User: How can a binder grip a site where exposed aromatic and aliphatic side chains lie among polar loops and charged groups? The target is an Activator of Hsp90 ATPase homologue 1/2-like C-terminal domain-containing protein from Alphaproteobacteria.

Target: MTDTNVEGRTLTIVRVFDAPARLLFKAHAEREHIMQWFGPVGWPVTFCEMDFRVGGQWRMAMTGSTGVQNPPFGGTYLAIEPDRLIRWDNGFEIEGAERMVTTITFEELDGRTTVTSTTVFGSQRMYAEHVGAGFEQGTNSGLDQLARHVAAMTA

Starting 86-residue minibinder: SFYNMSEKEKEDAERFLKVAYEIFKVFKKEGKEGLEKLYEEVKDDDSDDKDIILLKKLLQSVLDMEDIFIQGFLFPYVSPYIDKNN

Predicted starting complex, target first:
């Protein structure tokens, strides 16, 4: 059955950062940077493999306070425009798990960058379940960490 | 993808999902207080059972999170398990 209502399963998050687009892009594109900010507070990314090119694979896992590591999640880079756009798919490495596709754009004006994260969930049910479970709040928590990380990159 | 895991990694992931599902059920029914009660019941269990060992570790790591993130953290691990059991 084809899911024809893309708008009904799309979440867009917009944040403005006091940093240039090149730096925010670098923080997504390089393993040593993305590991510093991508996980929720208390669950840092401690495993990260990434082949940052169109068609390249990425895979991450996070570790909690007691040393427990979650199952890996990841996917494929679907589009990359340097300093302007990254599109990747994402899902847990579990048979039957639905996948989502996130497009991140970076638009710089006057030394500040608007980062727009647009996620298309695999189904309306996946959308409803993730939004109801705090997906946006979790994403914004990660973006708060990104803001702190890019500030540290310039210090 | 799931298909890139070793057999040991698959076993570890399945155990995580099973235990996360048990934690999620308690959280949905009783909130964070239910998780705290469960932790008190199991924290001194010296079992060599890998499920109990993981339950103690995962539960403590979840309880260390801010309340507003607990459901959002757990749900992605359990949604495929609940609706798509093989």
């Amino acid at each position: 059955m084809t899911d024809t209502n893309v708008e009904g399963r799309t979440l867009t998050i917009v944040r403005v950062f006091d940093a240039p687009a090149r730096l925010l892009f670098k923080a997504h594109a390089e393993r040593e940077h993305i590991m510093q900010w991508f996980g929720p507070v208390g669950w840092p990314v401690t495993f990260c493999e990434m082949d940052f090119r169109v068609g390249g694979q990425w895979r991450m896992a996070m570790t909690g306070s007691t040393g427990v590591q979650n199952p890996p999640f990841g996917g494929t880079y679907l589009a990359i425009e340097p300093d302007r756009l990254i599109r990747w798919d994402n899902g847990f490495e579990i048979e039957g798990a639905e996948r989502m596709v996130t497009t991140i754009t970076f638009e710089e004006l006057d030394g500040r960058t608007t980062v727009t994260s647009t996620t298309v969930f695999g189904s309306q049910r996946m959308y409803a379940e993730h939004v109801g479970a705090g997906f946006e709040q979790g994403t914004n928590s990660g973006l708060d960490q990104l803001a702190r990380h890019v500030a540290a990159m310039t210090a | 993808s799931f298909y890139n895991m070793s057999e040991k990694e698959k076993e570890d992931a399945e155990r995580f999902l099973k235990v996360a599902y048990e934690i999620f059920k308690v959280f949905k029914k009783e909130g964070k207080e239910g998780l705290e009660k469960l932790y008190e019941e199991v924290k001194d269990d010296d079992s060599d059972d890998k499920d109990i060992i993981l339950l103690k570790k995962l539960l403590q790591s979840v309880l260390d999170m801010e309340d507003i993130f607990i459901q959002g953290f757990l749900f992605p691990y359990v949604s495929p398990y609940i609706d798509k059991n093989n």

Reply: It has to cover nonpolar surface while leaving polar groups with partners or access to water. All structures and binding changes here are computational predictions, with no experimental confirmation.

User: What does the binder mutant L17F/D83K do?

Reply: Predicted binding is stronger, and both edits enter the working design. Leu17, in helix 1, touches only the target's Ile94, whereas Phe17 also reaches its Pro71 and Phe92. Lys83 gives up the salt bridge from Asp83 to target Arg125. The ring's wider coverage plausibly outweighs that loss, though neither edit is isolated.

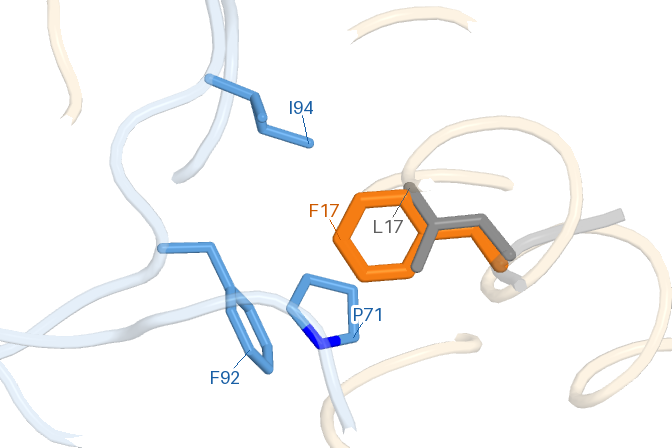
L17F, with the old side chain gray, the new one orange, and target Pro71, Phe92 and Ile94 blue. Throughout, dashed lines are the polar contacts of just the one model drawn; the discussion ignores those that don't recur across predictions.

User: And Q71Y/Y77I?

Reply: This mutant underperforms in silico and is dropped. Both helix 4 positions keep some packing, but 71 loses its hydrogen bond to the backbone of target Gly132. Ile77 still meets target Phe92 but loses target Asn70, suggesting that a short, branched side chain cannot span both.

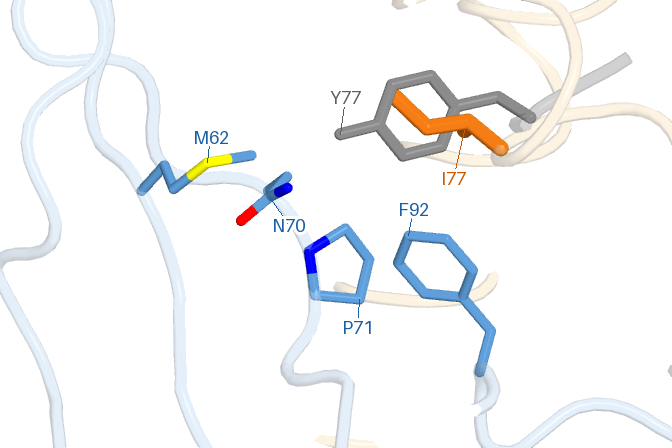
Y77I beside target Met62, Asn70, Pro71 and Phe92.

User: What about S61N/F73W?

Reply: It is predicted to bind more weakly, so neither edit stays. Binder Ser61 hydrogen-bonds to the backbone of target Ser65 and Thr66, while Asn61 bonds only to their side chains. Trp73 keeps the contact with target Trp43 and adds target Pro40. A poorer fit to the loop may be responsible, as may the bulkier ring.

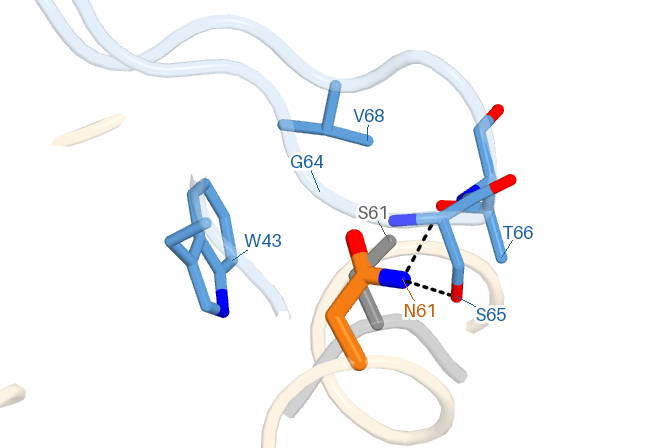
S61N with target Trp43, Gly64, Ser65 and Thr66.

User: How does D64R/F73H fare?

Reply: The modelled interface deteriorates sharply, and the pair is discarded. Arg64 still hydrogen-bonds to target Ser65, and His73 still lies against target Trp43, so the contacts explain little. The charge reversal or the more polar ring could be costly.

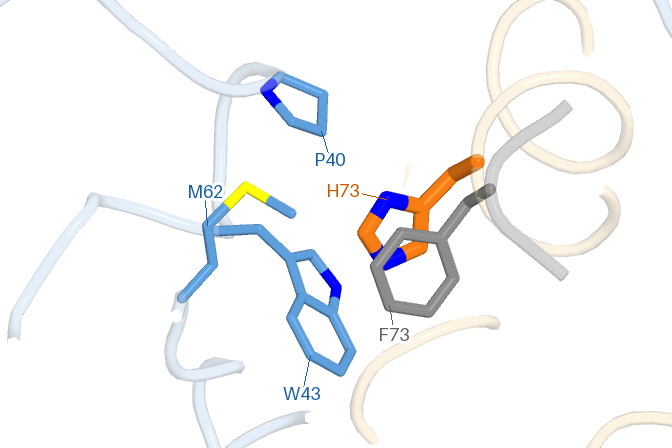
F73H near target Pro40, Trp43 and Met62.

User: What happens with F2L/F75H?

Reply: The pair is predicted to be neutral and is not adopted. Leu2 largely loses the packing of Phe2 against target Arg59 and Glu93, though binder Tyr3 picks up that arginine. His75 meets target Glu129 and Ala133 just as Phe75 does.

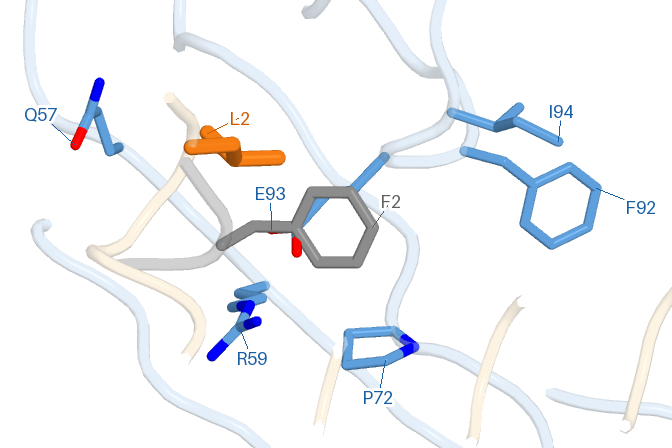
F2L with target Gln57, Arg59 and Glu93.

User: And Y77F/K84L?

Reply: The modelled interface improves, and both edits are carried forward. Phe77 loses the hydroxyl's bond to target Asn70 but still rests against it and target Phe92. Lys84 has no stable partner, whereas Leu84 reaches target Ile94, perhaps extending the nonpolar cluster. The binder's N-terminus also gains backbone hydrogen bonds with target Glu93 and Glu95.

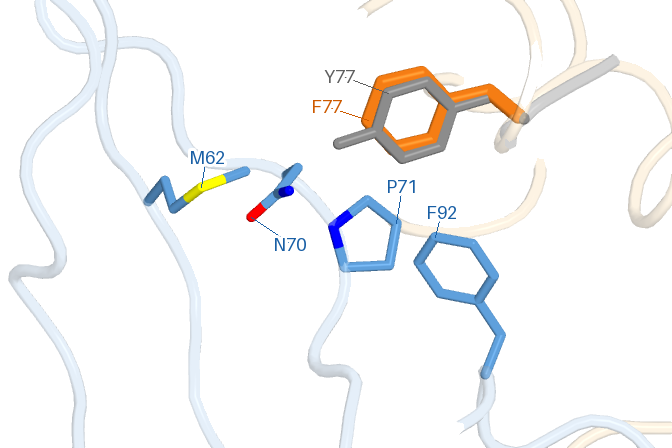
Y77F beside target Met62, Asn70, Pro71 and Phe92.

User: What does S1N/K57M change?

Reply: Predicted binding is about the same, so the working design stands. Asn1 loses a side-chain hydrogen bond to target Glu95, while Met57 adds packing against target Val68. Both keep their backbone bonds, to target Glu95 and Thr66 respectively, which may explain the tolerance.

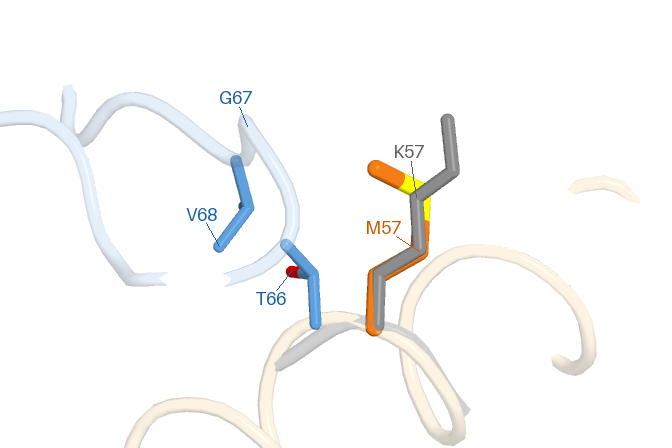
K57M alongside target Thr66, Gly67 and Val68.

User: How about D64L/F77M?

Reply: Predicted binding is far weaker, and neither edit is kept. Leu64 cannot replace the hydrogen bond from Asp64 to target Ser65, and binder Ser1 loses its bonds to target Glu95. Met77 retains the target's Asn70 and Phe92 as partners, although a flexible chain may fit them less well than a flat ring.

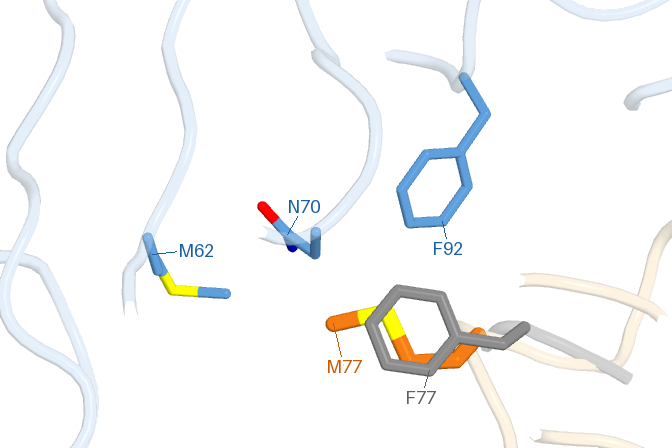
F77M with target Met62, Asn70 and Phe92.

User: What comes of L54Y/S61Q?

Reply: The pair is predicted to be deleterious and is set aside. Tyr54 lies against target Val68, which Leu54 only grazes. Gln61 reaches further along the target loop, bonding to the backbone of Gly67 and Val68 but no longer to Ser65. Despite the added contacts, this loop may simply accommodate serine better.

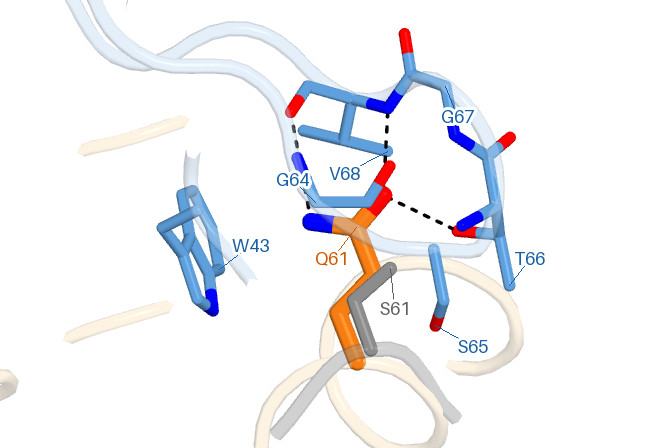
S61Q with target Trp43 and the loop from Gly64 to Val68.

User: And Q71K/F75G?

Reply: It performs about equally in silico and is not retained. Lys71 loses the hydrogen bond to target Gly132, and Gly75 gives up nearly all packing on target Glu129, His130 and Ala133. These contacts may matter little, or gains elsewhere may offset them.

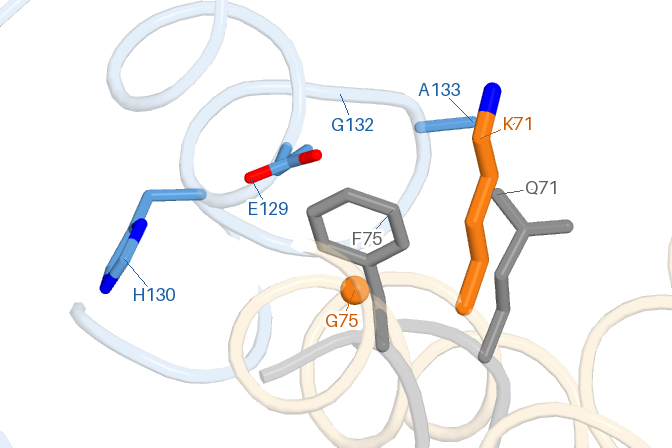
F75G and Q71K opposite target Glu129, His130, Gly132 and Ala133.

User: What does F69L/F75V do?

Reply: This mutant is predicted to bind more tightly and becomes the working design. The smaller side chains keep the same target partners: Gln137 and Ser141 for Leu69, and Glu129, His130 and Ala133 for Val75. The contacts do not explain the gain, though compact groups may sit more easily against this helical surface.

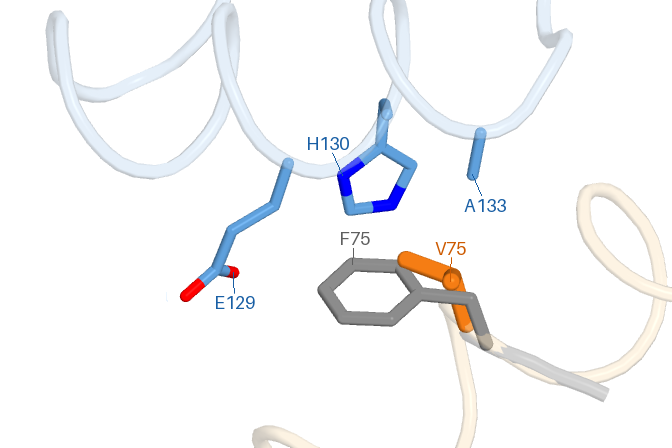
F75V facing target Glu129, His130 and Ala133.

User: How does F16N/F77N fare?

Reply: It underperforms severely in silico and is discarded. The mutant cannot be placed reliably on the target, so its contacts are unknown. In the working design, Phe16 covers the target from Val68 to Pro71, and Phe77 meets target Asn70 and Phe92. Small polar amides probably cannot replace that packing.

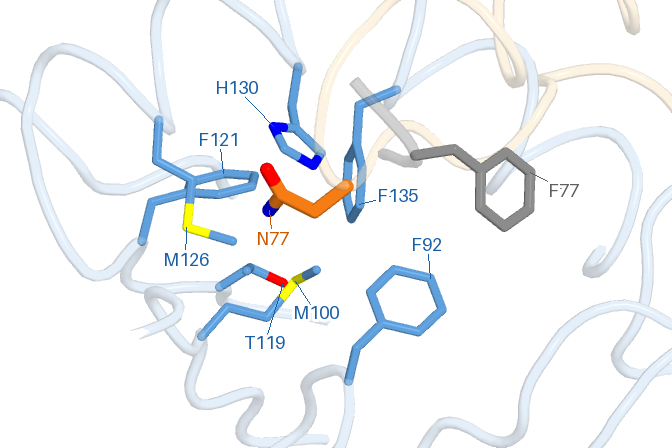
F77N laid onto the working design's pose, with target residues including Phe92, Met100, His130 and Phe135.

User: What about Y3F/F77Y?

Reply: Predicted binding is essentially unchanged, and the edits are left out. Phe3 loses the hydrogen bond to target Arg99, while Tyr77 regains one to target Asn70. The effects may cancel, or neither hydroxyl may matter much.

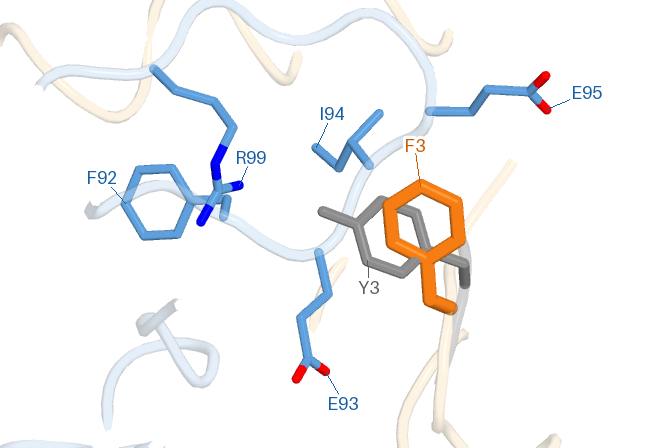
Y3F beside target Glu93, Ile94, Glu95 and Arg99.

User: And V75G/P80L?

Reply: The modelled interface is about as good as before, so the working design stays. Gly75 again sheds packing on the target helix, while Leu80 adds target Ala97 to the proline's contacts with target Phe92 and Ile94. That may balance the losses, which include N-terminal backbone bonds.

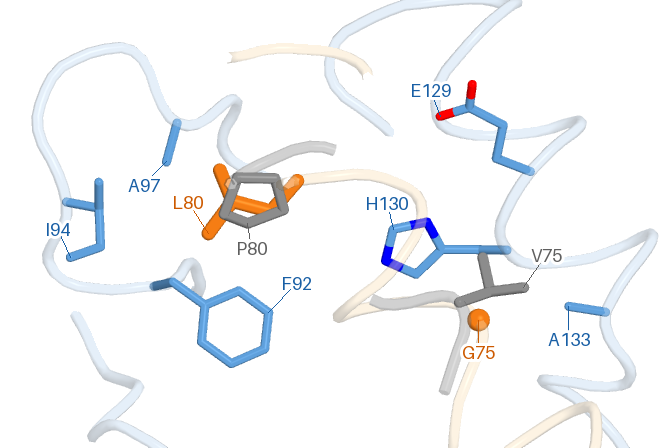
P80L and V75G with target Phe92, Ile94, Ala97, Glu129 and Ala133.

User: What happens with Y3M/S79Y?

Reply: The pair is predicted to be neutral and is not carried forward. Met3 keeps the backbone bond to target Glu93 but loses target Ile94 and Arg99. Where Ser79 merely brushes the target, Tyr79 hydrogen-bonds to its Glu98 and lies against its Arg125, Met126, Glu129 and His130. A gain there could be masking a loss at position 3.

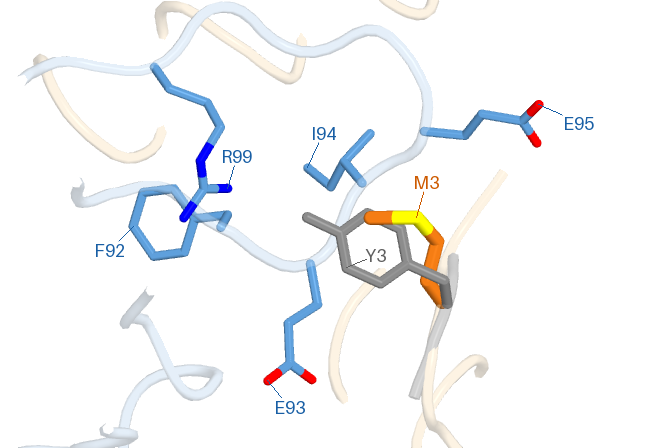
Y3M near target Glu93, Ile94, Glu95 and Arg99.

User: How about M65R/I68R?

Reply: It is predicted to bind far more weakly and is rejected. Binder Met65 rests on target Pro40 and Trp43, and binder Ile68 on target Gln137. The arginines make only glancing contact, the binder shifts, and its N-terminal backbone bonds are lost. Long, charged side chains probably suit these packed positions poorly.

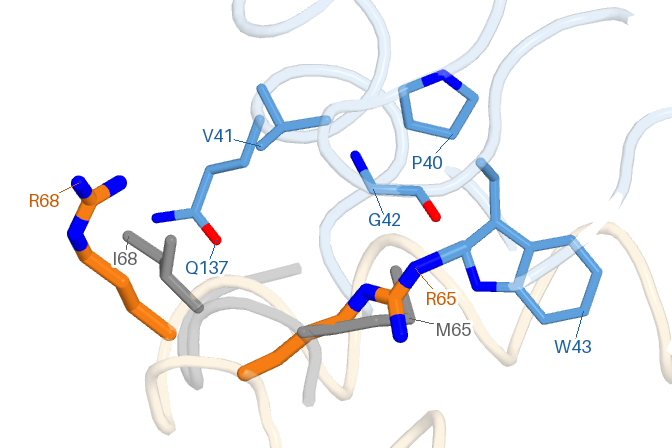
M65R and I68R with target Pro40, Val41, Gly42, Trp43 and Gln137.

User: Which design is best overall?

Reply: The one carrying L17F/F69L/F75V/Y77F/D83K/K84L. It far outperforms the start in silico, and its interface is predicted with confidence.

Final sequence: SFYNMSEKEKEDAERFFKVAYEIFKVFKKEGKEGLEKLYEEVKDDDSDDKDIILLKKLLQSVLDMEDILIQGFLVPFVSPYIKLNN

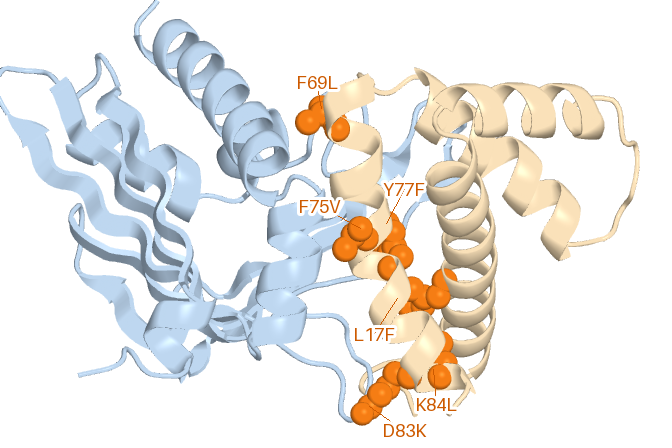
The final complex, with the target pale blue, the binder pale orange and side chains that differ from the start as orange spheres.

User: What does this target want from a binder?

Reply: The predictions favor nonpolar coverage of target Pro71, Phe92 and Ile94, using aromatic rings at binder positions 16, 17 and 77 with leucine at 84. They favor binder Met65 and Phe73 against target Trp43, and the short polar Ser61 and Asp64 for bonding to the target loop around Ser65. Compact aliphatic residues suit binder positions 69 and 75, although 75 and the N-terminal side chains appear tolerant.

The predictions disfavor lengthening binder Ser61, replacing Asp64, putting arginines at 65 and 68, and giving up the rings at 16 and 77. Because every mutant pairs two edits, these single-position preferences remain inferences.